# An antibody Fv against the ribosomal protease Prp

Target, ribosomal processing cysteine protease Prp from Erysipelotrichaceae (possibly one domain): MIYVYLNQKDRQIGSVKITGHADSTTETLDLVCAEVSAVSVGILNAIDTLCEGSCLIQMESGFVSIEVQSNSDTLQIILKTLVIQLETIINTNKKYIKMIRREV

Starting antibody Fv: VH: EVQLVESGGGLVQPGGSLRLSCAASEITKGPDELRWVRQAPGKGLEWVSDINDSGNGVYADSVKGRFSISRDNSKNTMYLQMSDLRAEDTAVYYCARDNHEEFFGADVWGQGTTVTVSS VL: DIQMTQSPASLSASVGDRVTISCQASQDIDDVLNWYQHKPGRAPKLLIFDDDNLHTGVPSRFSGSGSGTHFTLTISSLQPEDIATYYCLQLYYTPLTFGGGTKVEIK

The site lay mostly on the target's strands, spanning Tyr3, Tyr5, Lys17, Thr19, Phe63, Glu67 and the C-terminal stretch from Lys94 to Val104. Binder residues are marked HC (heavy chain) or LC (light chain), and unmarked residues belong to the target. Numbering is sequential along each chain.

All structures and outcomes here were computed rather than measured, so every verdict on binding is a prediction. Each variant was built on, and compared with, the baseline: the best design up to that point.

## The heavy-chain loops, Arg102 and the tyrosines

The first variant was HC E33S + LC D28W. HC Glu33 formed a salt bridge with Arg102, while LC Asp28 only grazed Lys94. The pair was predicted to diminish binding sharply, and the model could not place the antibody reliably. Losing the acid beside Arg102 was a plausible cause, though the bulky tryptophan may have contributed.

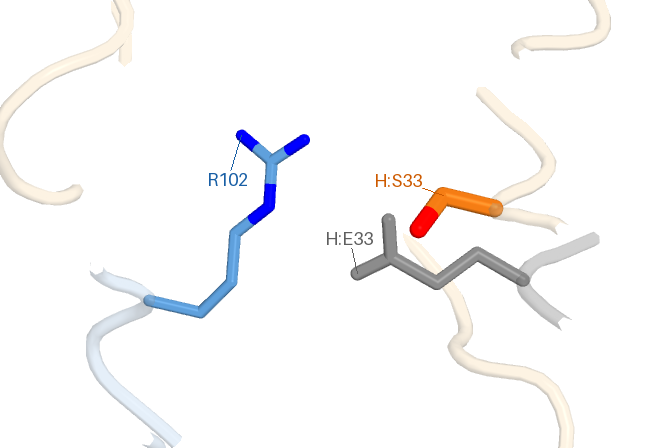
HC E33S beside Arg102, with the old side chain gray, the new one orange and target residues blue. Only one of the repeated predictions is pictured each time, with dashes for its possible hydrogen bonds; some don't hold up in repeat predictions, and the text doesn't count them.

In HC N52F + HC E101K, the asparagine had been loosely near Asn7 and Lys17, and the glutamate near Tyr3. This variant scored below the baseline. HC Phe52 packed against Arg102 and Val104, and HC Lys101 reached Glu60 and Phe63, but HC Ser54 lost its hydrogen bonds to Lys17 and Glu67. The ring may have disturbed a polar patch.

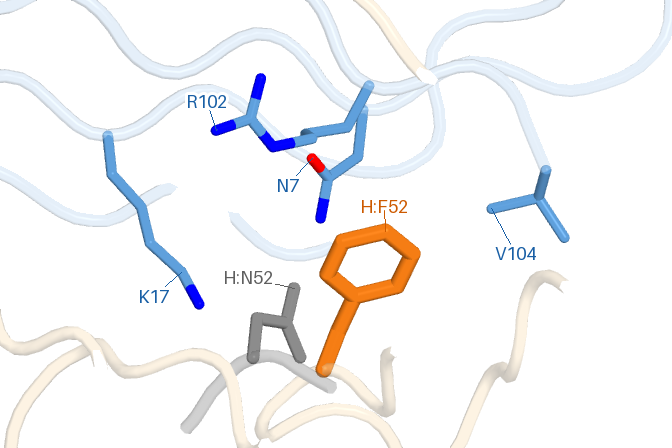
HC N52F with Asn7, Lys17, Arg102 and Val104.

HC F104Y + LC L96D altered a phenylalanine resting on Tyr3 and a leucine at the fringe of Arg102. Together they were predicted to be very harmful. No dependable binding arrangement emerged, so contacts could not explain the result. Both changes added polarity where the two antibody chains typically meet, which may have been costly.

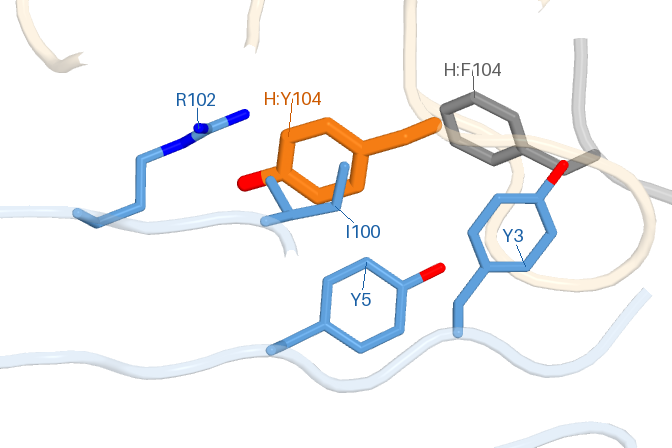
HC F104Y, overlaid on the earlier pose, with Tyr3, Tyr5, Ile100 and Arg102.

Next came HC G57A + HC H100L. The glycine scarcely reached Val104, while the histidine packed on Tyr5 and hydrogen-bonded to Thr19 through its backbone. The changes were predicted to boost binding, and both entered the baseline. HC Leu100 kept those contacts and added a backbone hydrogen bond to Tyr5, and HC Asn52 gained bonds to Asn7 and Ser15. HC Ala57 remained peripheral. Leucine may have seated the loop better against the tyrosine, although neither change was tested alone.

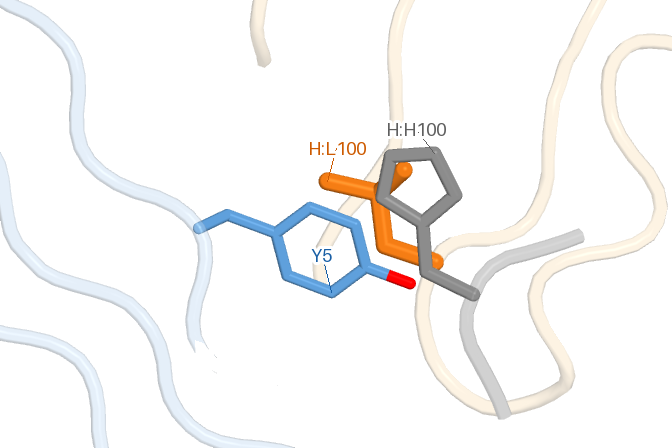
HC H100L beside Tyr5.

HC F104P + LC V32L replaced a phenylalanine that by then had no lasting target contact and a valine lying against Ile100. The variant scored above the baseline and took its place. HC Pro104 packed on Tyr3 and Ile100, and LC Leu32 covered both Lys98 and Ile100. The two nonpolar side chains appeared to fit this hydrophobic patch from opposite sides.

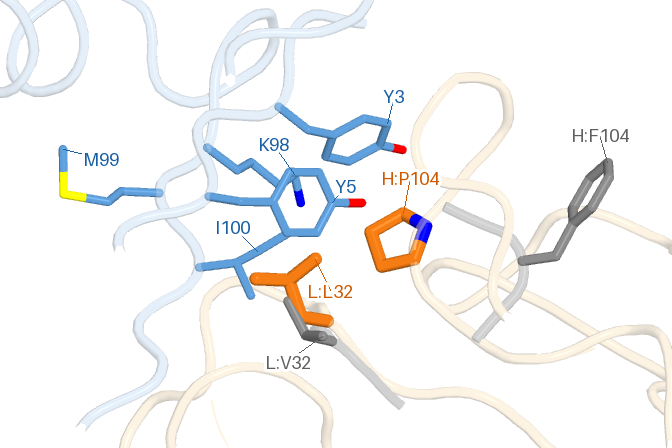
LC V32L and HC F104P with Tyr3, Tyr5, Lys98, Met99 and Ile100.

## The C-terminal strand and its neighbors

HC N56H + LC Y93K + LC L96E touched three areas. HC Asn56 contacted Asn7 and Ser15, LC Tyr93 lay against Arg101 and Glu103, and LC Leu96 was barely within reach of Arg102. The combination was predicted to be harmful. LC Glu96 formed a salt bridge with Arg102 and LC Lys93 packed on Glu103, but the antibody shifted and HC His56 only brushed Glu67. Hydrogen bonds lost from HC Asn52 and HC Ser54 may have outweighed the new charge pair.

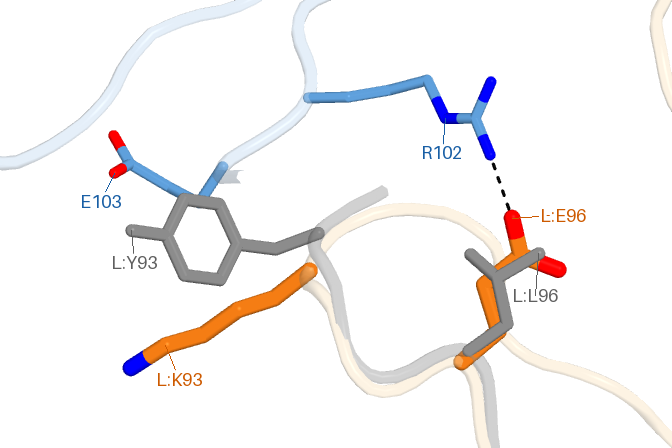
LC Y93K and LC L96E with Arg102 and Glu103, the old binder overlaid on the new pose.

Before HC F103Q + LC D30N, the phenylalanine lightly touched Tyr3 and Tyr5, and the aspartate held Lys98 through packing and a backbone hydrogen bond. The variant scored far below the baseline. HC Gln103 made no stable contact, and LC Asn30 scarcely met Lys98. These modest losses did not fully explain the drop; the ring might also have supported its own loop.

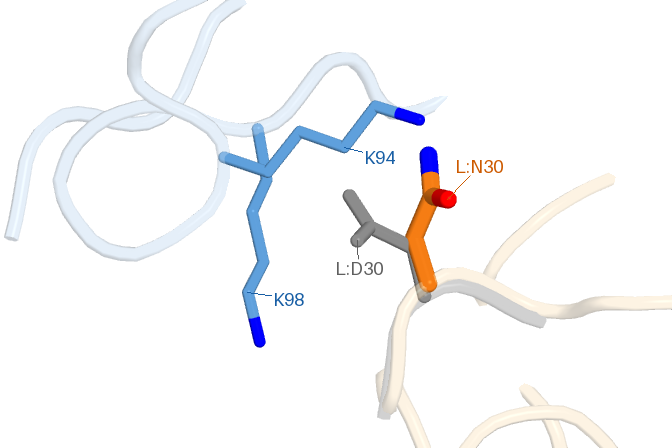
LC D30N with Lys94 and Lys98.

HC N52D + HC E102K changed an asparagine bonded to Asn7 and Ser15 and a glutamate on the outskirts of Tyr3. This pair was predicted to be helpful and was carried forward. HC Asp52 kept the Asn7 bond and formed salt bridges with Lys17 and Arg102, despite sitting near the like-charged Glu67. HC Lys102 stayed marginal. A small acid between basic residues was the likelier source of the gain, though the changes were not separated.

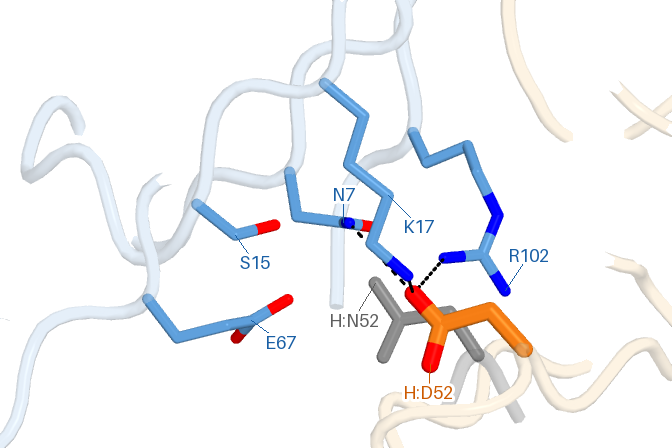
HC N52D with Asn7, Ser15, Lys17, Glu67 and Arg102.

HC D50S + LC D28S + LC D50F removed three acids. HC Asp50 was then only just touching Arg102, LC Asp28 had no steady partner, and LC Asp50 packed on and hydrogen-bonded to Tyr3. Binding was predicted to diminish greatly. Neither serine held the target, and LC Phe50 packed on Tyr3 and Lys98 without the hydrogen bond. HC Glu33, HC Asp52 and HC Asn56 each lost a contact with Arg102, suggesting that the network around it had loosened.

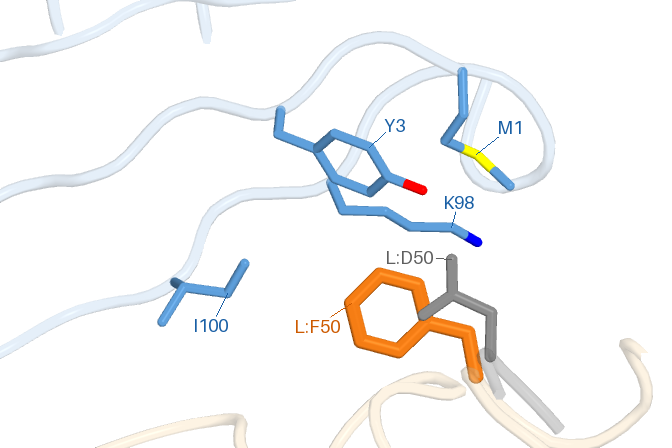
LC D50F with Met1, Tyr3, Lys98 and Ile100.

In HC D98S + LC D30N + LC Y93K, the original HC Asp98 made no regular target contact, LC Asp30 bonded to Lys98 through its backbone, and LC Tyr93 packed on Arg101. The trio was predicted to boost binding and became the baseline. LC Asn30 kept the backbone bond and added packing on Lys94, while LC Lys93 still lay against Arg101. HC Ser98 stayed off the target, but its loop gained contacts with Tyr5 and Thr19, perhaps by settling differently. Both LC changes had appeared in lower-scoring variants, so their companions or the surrounding sequence evidently mattered.

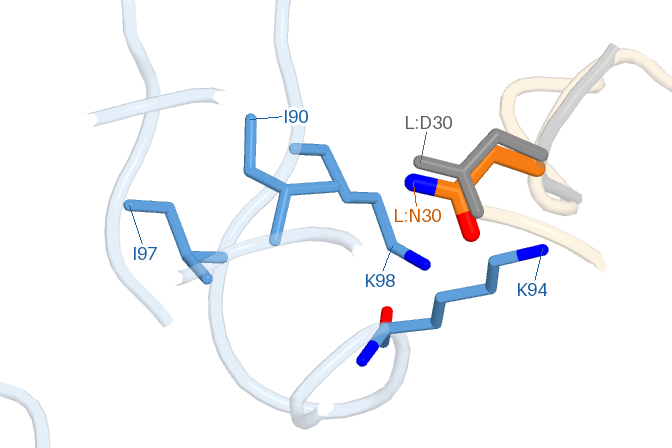
LC D30N with Ile90, Lys94, Ile97 and Lys98.

## The light chain at Lys98 and Ile100

LC L32Y + LC L91D replaced one leucine packed on Lys98 and Ile100 and another that skimmed Ile100. The result scored well below the baseline. LC Asp91 gained a salt bridge and a backbone hydrogen bond with Arg102, but LC Tyr32 retained only Ile100. The antibody moved, losing heavy-chain contacts with Asn7, Lys17 and Arg102. A larger ring or a new charge may have forced that displacement.

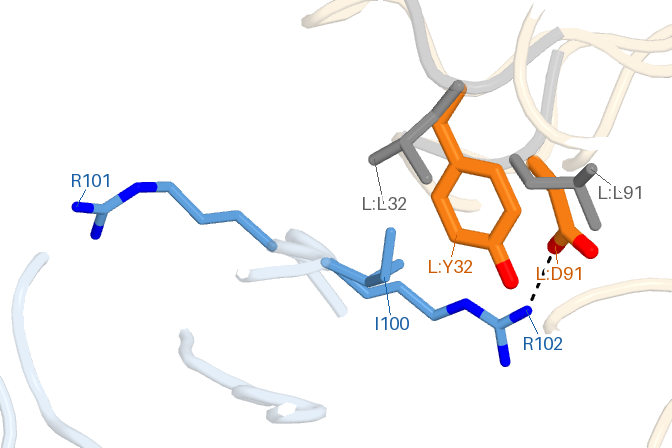
LC L32Y and LC L91D with Ile100, Arg101 and Arg102, the old binder overlaid on the new pose.

HC P31V + LC L32E exchanged the proline on Phe63 and the same leucine over Lys98 and Ile100. It was predicted to diminish binding. HC Val31 extended its packing to Lys17, and LC Glu32 kept both partners while adding a salt bridge to Lys98. Placing a charge against Ile100 may have cost more than the bridge returned, although losing the rigid proline could also have mattered.

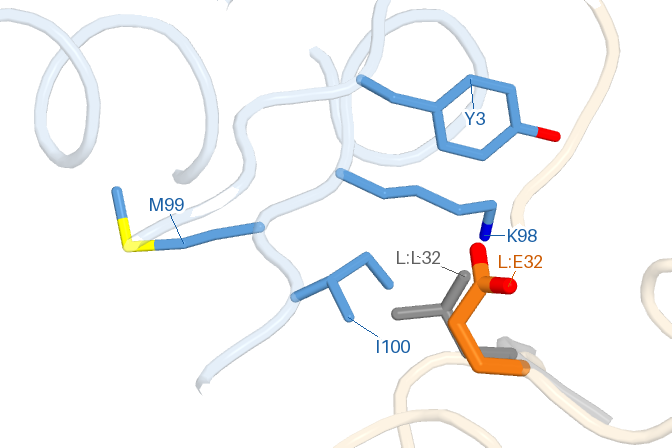
LC L32E with Tyr3, Lys98, Met99 and Ile100.

## CDR-H2 and the hydrophobic patch

HC D50E + HC S54N lengthened an acid that was again paired with Arg102 and replaced a serine bonded to Lys17 and Glu67. The changes were predicted to be harmless but brought no gain, so the baseline stayed. HC Glu50 preserved the salt bridge. HC Asn54 kept the Lys17 bond and packed on Glu67 without bonding to it. Similar chemistry seemed sufficient at both positions.

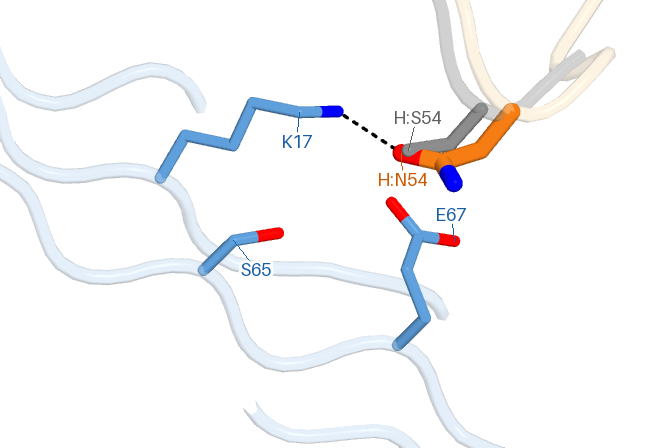
HC S54N with Lys17, Ser65 and Glu67.

HC V58L + HC F103L + LC D50L introduced leucine three times. The valine had packed on Arg102 and Val104, the phenylalanine on Tyr3, and the aspartate had both packed on and bonded to Tyr3. The variant scored below the baseline. HC Leu58 additionally reached Glu103, but HC Leu103 only grazed the tyrosines, and LC Leu50 lay on Met1 and Tyr3 with no hydrogen bond. A weaker hold on Tyr3 was a reasonable explanation.

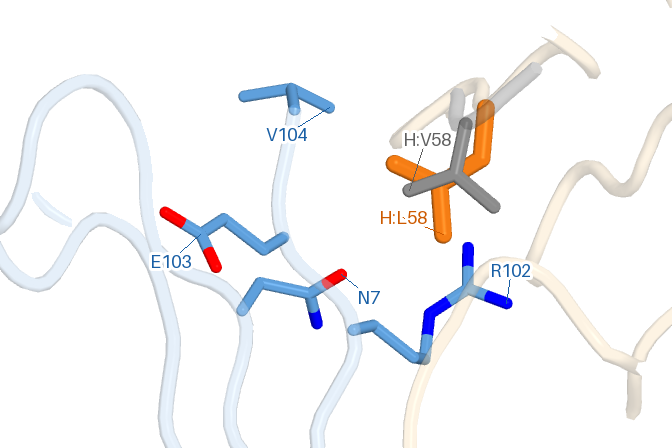
HC V58L with Asn7, Arg102, Glu103 and Val104.

HC S54G + HC N56D removed the serine's hydroxyl from Lys17 and Glu67 and altered an asparagine contacting Asn7, Glu67 and Arg102. It scored about level with the baseline and was not kept. HC Gly54 made little contact, while HC Asp56 bonded to Asn7, packed on Val104 and retained its backbone bond to Arg102. Those gains may have offset the lost hydrogen bonds.

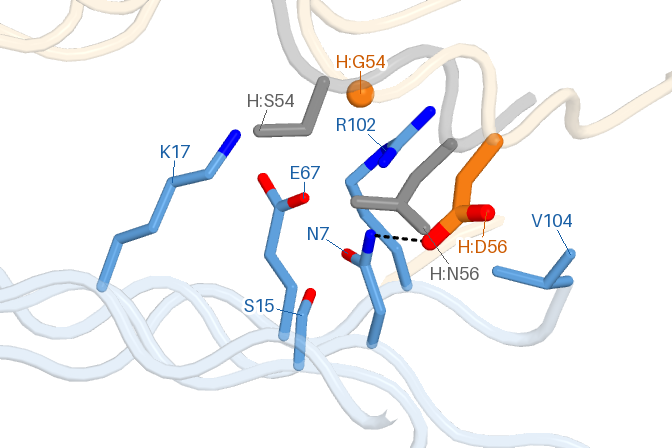
HC N56D and HC S54G with Asn7, Ser15, Lys17, Glu67, Arg102 and Val104.

HC E33T + HC P104E + LC L32D changed the glutamate paired with Arg102, the proline on Tyr3, Tyr5 and Ile100, and the leucine on Lys98 and Ile100. The set was predicted to be highly harmful. HC Thr33 offered Arg102 only a hydrogen bond, HC Glu104 lost Tyr3, and LC Asp32 gave up Ile100 while forming a salt bridge with Lys98. Removing an acid from Arg102 and adding acids to the hydrophobic patch probably both hurt.

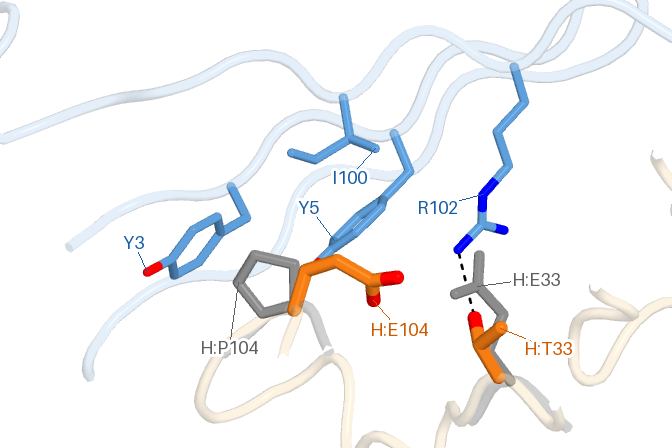
HC P104E and HC E33T with Tyr3, Tyr5, Ile100 and Arg102.

## The resulting design

The best design overall was the baseline established by HC D98S + LC D30N + LC Y93K. It also carried HC N52D + HC G57A + HC H100L + HC E102K + HC F104P + LC V32L. It scored far above the starting antibody, with a confidently modelled interface.

Final sequence: VH: EVQLVESGGGLVQPGGSLRLSCAASEITKGPDELRWVRQAPGKGLEWVSDIDDSGNAVYADSVKGRFSISRDNSKNTMYLQMSDLRAEDTAVYYCARSNLEKFPGADVWGQGTTVTVSS VL: DIQMTQSPASLSASVGDRVTISCQASQDINDLLNWYQHKPGRAPKLLIFDDDNLHTGVPSRFSGSGSGTHFTLTISSLQPEDIATYYCLQLYKTPLTFGGGTKVEIK

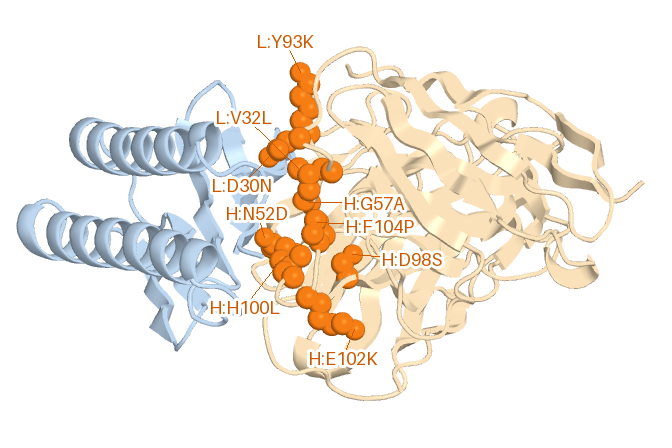
The final complex, with the target pale blue, the binder pale orange and side chains differing from the start as orange spheres.

## What the target wants

The predictions favored heavy-chain acids facing the basic residues: HC Glu33 and either aspartate or glutamate at HC 50 for Arg102, and HC Asp52 and HC Asp53 for Lys17. Nearby, HC 54 and HC 56 tolerated some small or polar alternatives.

Over Tyr3, Tyr5, Ile100 and the stem of Lys98, they favored nonpolar side chains: HC Leu100, HC Phe103, HC Pro104 and LC Leu32, with LC Asp50 supplying a hydrogen bond to Tyr3. Backbone bonds from LC Asn30, LC Tyr92 and LC Thr94 held the C-terminal strand.

Since changes always came in groups, the warnings are inferences. The predictions argued against removing the acids at HC 33 or HC 50, placing a ring at HC 52, replacing HC Phe103, or making LC Asp50 hydrophobic. They also disfavored acids at HC 104, LC 32, LC 91 and LC 96, even where a new salt bridge formed.